The target was a DinB-like domain-containing protein from Bacteroidota, possibly one domain of it: MPEFDFSPITEGIYNVIETEEKVLTSLPEETITQKRNRQNRTIKQILGHLIDSTSNNHQRMIRLQYSKDLLFFPDYRQDNDLWIALQDYQHTDWNNLIQLWKFFNLHIIQVIKSVDQTKLDSYWCDFEGTKVTLKEMIEGYLDHLNLHIQEIHELI

The starting design was a 94-residue minibinder: MTVAERILEKLAKVRGTEISETNELELKLVAKGLKYYLEENGEDKELDPKSIEKAVRKGFLYIGDHDEEDVDELVEVLSQFSSEELRELIKELE

Predicted starting complex, target first:
Amino acid sequence: MPEFDFSPITEGIYNVIETEEKVLTSLPEETITQKRNRQNRTIKQILGHLIDSTSNNHQRMIRLQYSKDLLFFPDYRQDNDLWIALQDYQHTDWNNLIQLWKFFNLHIIQVIKSVDQTKLDSYWCDFEGTKVTLKEMIEGYLDHLNLHIQEIHELI
Amino acid sequence: MTVAERILEKLAKVRGTEISETNELELKLVAKGLKYYLEENGEDKELDPKSIEKAVRKGFLYIGDHDEEDVDELVEVLSQFSSEELRELIKELE
């Protein structure tokens, strides 16, 4: 059977990083700290949330490749506002946030490229019993990244 | 009007906002959740409000990236559409 081709996903992530690092680096301090979206988040806080999302996906992508039983994560309902507050993204150095976001996503590219194709049907469940497979997580990653990049752009 | 356009209009009303490109990307993610839900549970599955909630969560929750109010708003709006219309949404945004 042919393996799934994730190159559209990995190439897409790479292109977003390359394009958006330049955009984000050019933004003045006033722009990244003052305007807020509907969820009351600044550009800095949205990028911080992208970092948090990458961290959670990284854990899930790795653990789904070797777990023999149903994978359980403490609190699948990630309290996004609490995470943003506890990490104080609003007062973190902007260049440091950009570099963390960039290099973590470059690593996600490597994780996806190296994925064990025999594990793509491995899944975790949220607390409501909704099943999410490794394949679905990989296929949805770029759309989610683009969603939050667009949220950032709407505040520029 | 497309099914996507009709959903976006109703969602904007519920939220008290203008339609934006972010909302269009949000709906694309939801459509992907609906697609995966139907693949898992049967292409002919009736999309009642409970099924719609699971599909919406699948589009958002596989990476923990939403507030519960967003799920509630989407379920409220999507539940106003028939299963056939929601299948058409998937095709429109594929």

The site centred on the target's helical surface from E136 to E154, flanked by a strand carrying T130 to V132 and a loop carrying R38, Q39 and R41. Binder helix 2 lay along the helical surface, helix 3 reached the strand, and helix 4 faced the loop. All structures and outcomes here were computed, not measured. Each design was compared with the baseline, the best design up to that point.

## Design 1: R15Q and Y62A

Binder R15 rested against the like-charged target R38. Binder Y62 contacted target V132, M137 and G140, and its backbone hydrogen-bonded to R60. With both mutations, predicted binding suffered. No reliable pose emerged, so neither mutation could be singled out.

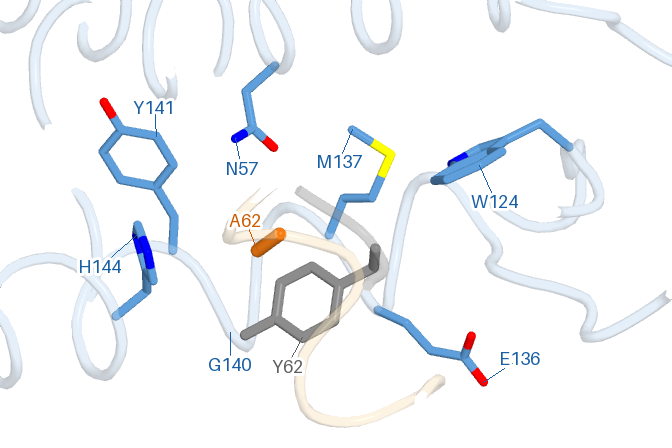
Y62A overlaid on the earlier pose, with the old side chain gray, the new one orange, and target residues including M137, G140 and H144 blue. Dashes in these pictures mark polar contacts in a single prediction; only those that persist from model to model count as bonds in the text.

## Design 2: K58S and Y62L

Binder K58, one turn from Y62 on helix 3, touched target T130, hydrogen-bonded to the K131 backbone and formed a salt bridge with E136. The mutations rendered the modelled binder less sticky. Its placement was uncertain, leaving the cause unresolved.

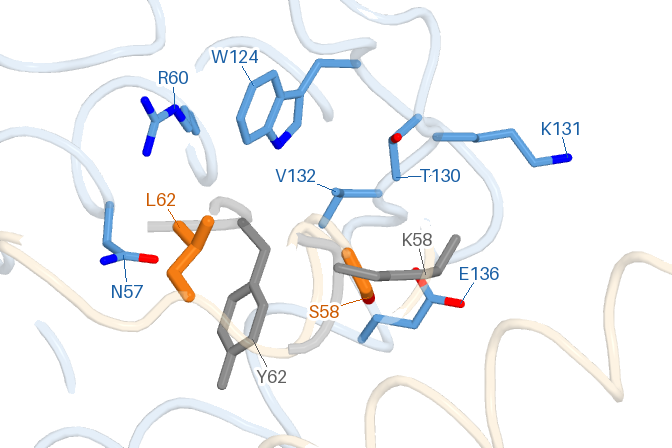
K58S and Y62L overlaid on the earlier pose, near target R60, T130, K131 and E136.

## Design 3: L29I

Binder L29, on helix 2, grazed target G140, D143 and L147. With isoleucine there, binding was expected to decrease. No dependable pose was available to explain why, and the starting design remained the baseline.

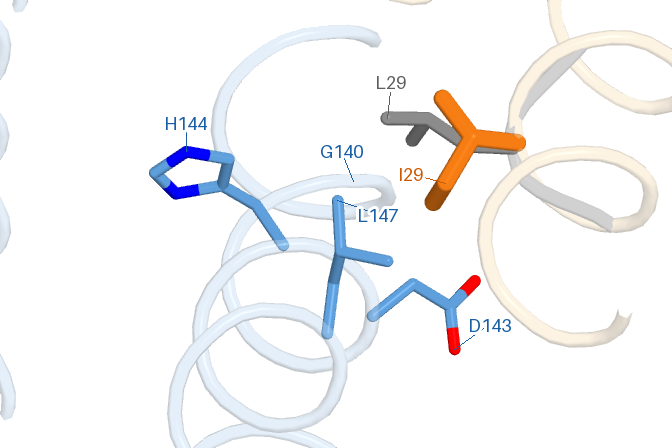
L29I overlaid on the earlier pose, near target G140, D143, H144 and L147.

## Design 4: K58H and H66T

Binder K58 gripped the target strand and E136, while H66, in the loop after helix 3, brushed target N80. With these mutations, the predicted complex seemed about as tightly bound. H58 lost the salt bridge but kept the T130 contact and K131 backbone bond, suggesting that the strand contacts mattered more than the charge. T66 only skimmed target R77.

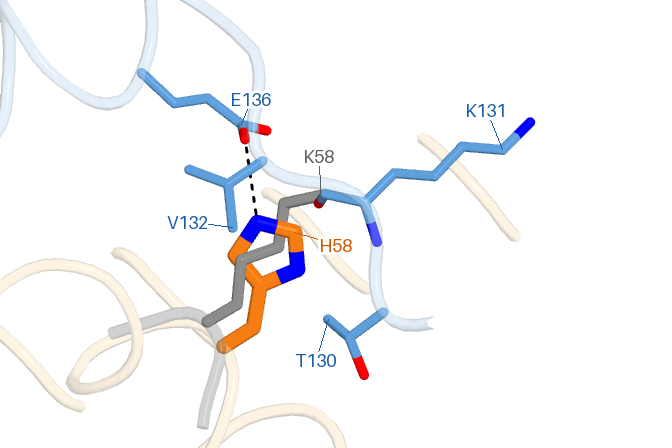
K58H beside target T130, K131, V132 and E136.

## Design 5: E53R and E73D

Binder E53, on helix 3, had no steady target contact, and E73, on helix 4, formed a salt bridge with target R38. The prediction was that these mutations would improve binding, and both entered the baseline.

R53 found no steady partner, D73 scarcely reached R38, and binder G64 lost a backbone hydrogen bond to target Q78. The contacts therefore did not explain the gain. Replacing an acid with a base may have suited the largely acidic site, but neither mutation was tested alone.

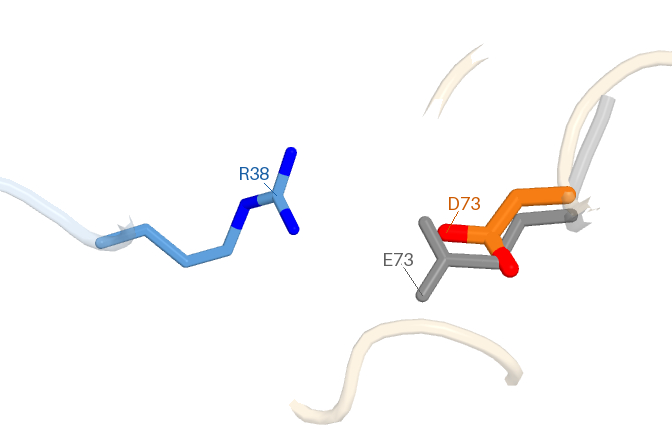
E73D beside target R38.

## Design 6: D67Q

Binder loop residue D67 had initially engaged target Q39 and R41 but had no steady contact in this baseline. Predicted binding was essentially unaffected by its mutation. Q67 made only glancing contact with target Q39, R41 and D81, so little was apparently gained or lost.

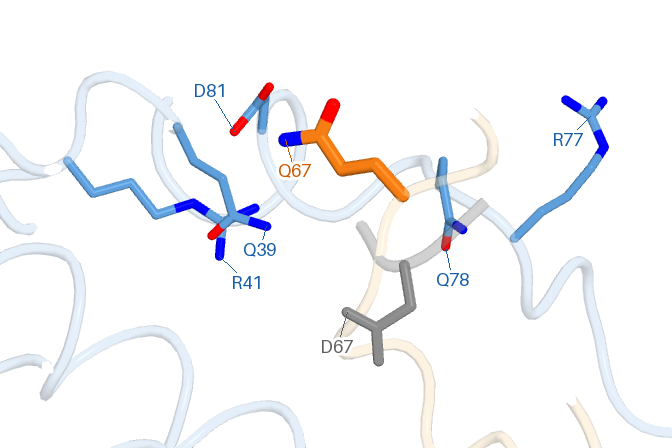
D67Q near target Q39, R41 and D81.

## Design 7: I63Q

Binder I63, at the end of helix 3, lightly touched target S53, N57 and Y76. Glutamine rendered the modelled binder stickier and was carried forward. Q63 settled against target R60 and W124, while binder K28 gained a salt bridge with target D143. A flexible amide plausibly suited these partly polar surroundings better than a branched hydrocarbon.

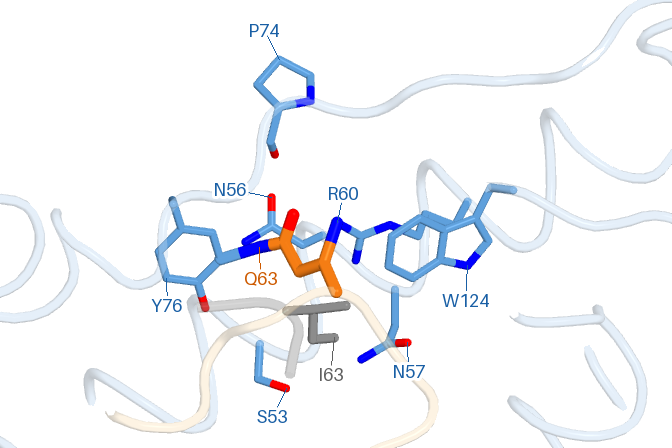
I63Q among target S53, N57, R60, Y76 and W124.

## Design 8: K32Q

Binder K32, on helix 2, hydrogen-bonded to the backbone of target E139 and formed a salt bridge with D143. The variant's binding was expected to stay level with the baseline. Q32 retained only faint contact with D143. New contacts, from binder T17 to target R38 and binder D67 to target Q39, may have compensated.

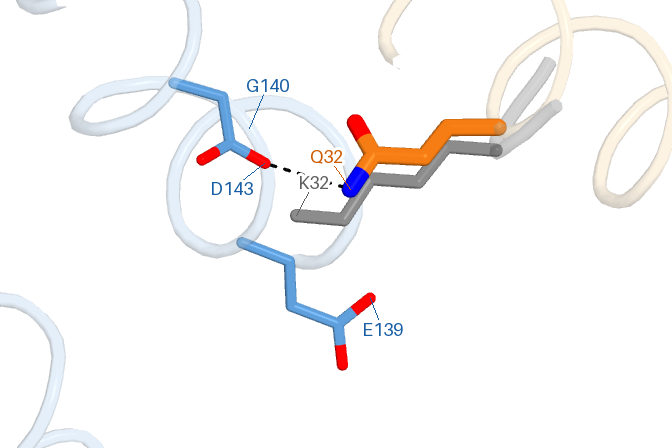
K32Q beside target E139, G140 and D143.

## Design 9: Y36H

Binder Y36, on helix 2, lay against target E136 and hydrogen-bonded to E139. With histidine, the computed complex seemed just as tightly bound. The smaller ring kept the E136 contact but lost the hydrogen bond, a loss perhaps offset by added contacts from binder Y62 and Q63.

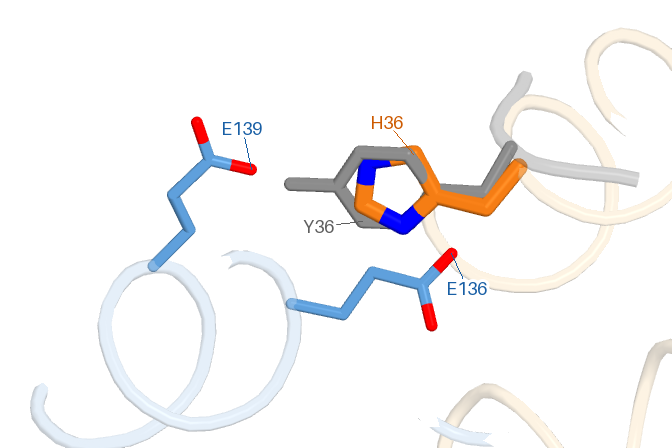
Y36H beside target E136 and E139.

## Design 10: Y62Q

In this baseline, binder Y62 leaned on target H144. Mutation to glutamine was predicted to leave binding largely untouched. Q62 also leaned on H144, suggesting that the aromatic ring was dispensable in this background.

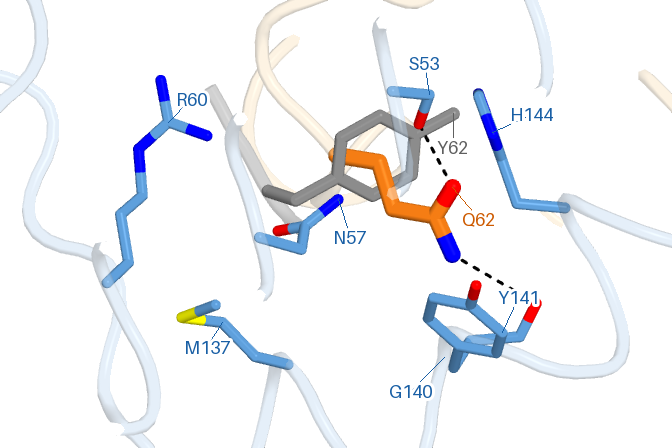
Y62Q near target N57, M137, G140 and H144.

## Design 11: R15Y

Binder R15, on helix 1, still pressed against target R38. With tyrosine, computed binding was about the same. Y15 preserved the contact without the charge repulsion, but the bridge from binder K28 to target D143 disappeared, possibly cancelling any benefit.

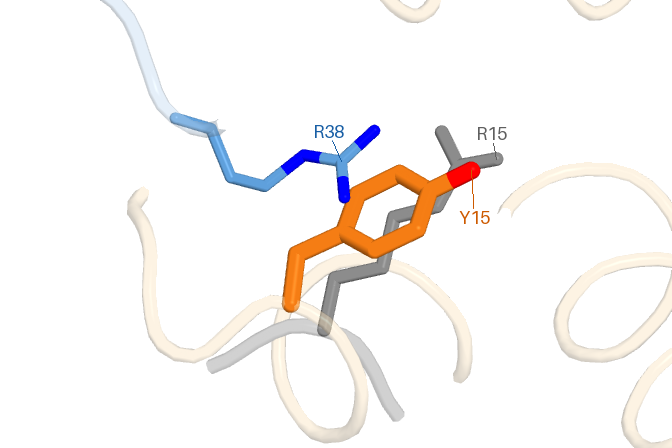
R15Y beside target R38.

## Design 12: E26S and D65K

Binder E26, on helix 2, grazed target L147, while binder loop residue D65 nestled against target H49 and H144. The pair rendered the modelled binder far less sticky. S26 still grazed L147, but K65 had no steady contact. D65K was the likelier cause, though not isolated: a long, positive side chain may fit poorly where a short acid met two histidines. Design 7 remained the baseline.

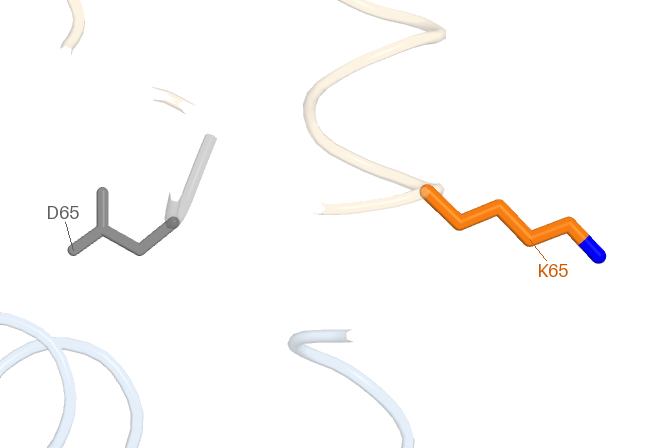
D65K with the old binder overlaid on the new pose, and no target residue near enough to draw.

## Design 13: L29I and Y62H

Binder L29 now rested on target D143, and binder Y62 on target H144. With both mutated, the predicted complex seemed more tightly bound, and this became the baseline.

I29 contacted both D143 and L147, and H62 lay against target E136. Binder T17 and D67 gained contacts with target R38 and Q39, respectively, although binder K28 lost its salt bridge. Because L29I alone had fared worse in design 3, its effect probably depended on H62 or the intervening mutations, or else H62 outweighed its cost.

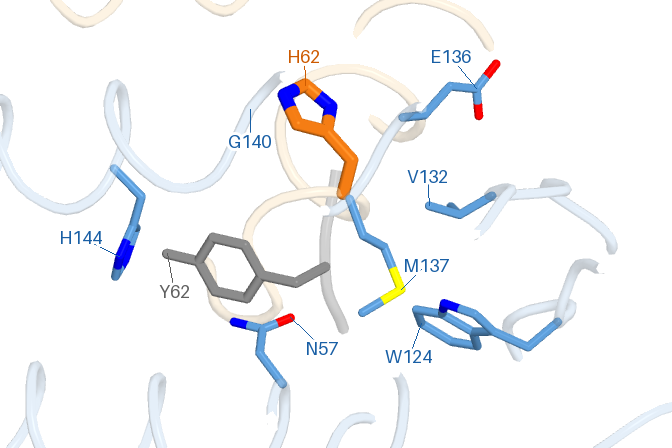
Y62H near target V132, E136, M137 and H144.

## Design 14: K58Q and H66I

Binder K58 still engaged target T130, K131 and E136, and binder H66 made a backbone hydrogen bond with target N80. This variant's binding was expected to decrease. Q58 kept T130 and hydrogen-bonded to E136 but lost the salt bridge and the K131 bond, while I66 only brushed N80. Since the tolerated H58 had kept the K131 bond, its loss was a plausible cause, though H66I may have contributed.

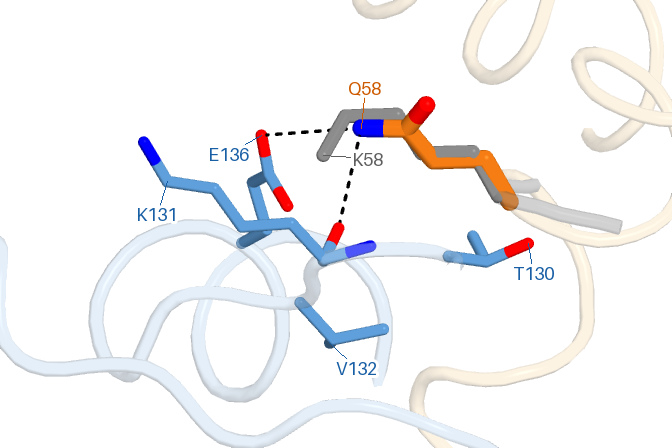
K58Q beside target T130, K131, V132 and E136.

## Design 15: E26Y and E40D

On binder helix 2, E26 skimmed target L147, and E40 sat near the like-charged target E136. These mutations were predicted to compromise binding. Y26 lay against L147 and hydrogen-bonded to target E151, while D40 stayed near E136. However, binder T17 lost target R38, and binder E21 lost a backbone bond with target E154. The bulky ring may have bought local contacts at a cost elsewhere, but its effect was not separated from that of E40D.

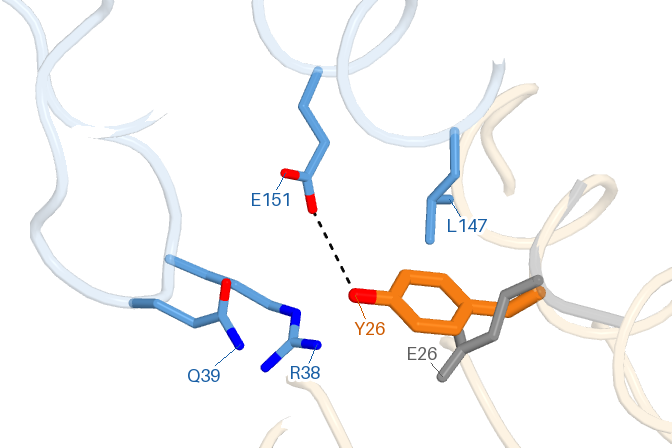
E26Y near target R38, Q39, L147 and E151.

## What the predictions favored

The best overall was design 13, carrying L29I, E53R, Y62H, I63Q and E73D: MTVAERILEKLAKVRGTEISETNELELKIVAKGLKYYLEENGEDKELDPKSIRKAVRKGFLHQGDHDEEDVDDLVEVLSQFSSEELRELIKELE

It was predicted to bind far better than the start, with a confidently modelled interface.

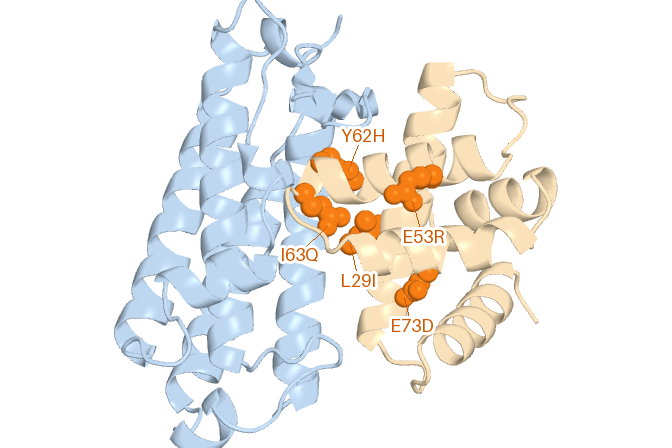
The final complex, with the target pale blue, the binder pale orange, and side chains differing from the start as orange spheres.

The predictions favored a helix 2 that placed aliphatic L25 and I29 against target L147, flanked by hydrogen-bonding E21 and T22. Binder positions 32 and 36 each tolerated a smaller polar residue.

On helix 3, the favored design paired basic R53 and R57 with the target's acidic patch at D126 and E128, and set hydrophobic L61 against target W124 and V132. Binder position 58 appeared to need a side chain able to hydrogen-bond to the target K131 backbone. Glutamine was preferred to isoleucine at 63, and position 62 accepted tyrosine, glutamine or histidine in the backgrounds tested. Beyond that helix, the best design kept a short acid at 65, with acidic D67 and D70 facing target R41 and R38.

The predictions argued most strongly against the variant with lysine at 65. They also disfavored those with alanine or leucine at 62, serine or glutamine at 58, or tyrosine at 26, although each of these was tested only alongside a second mutation.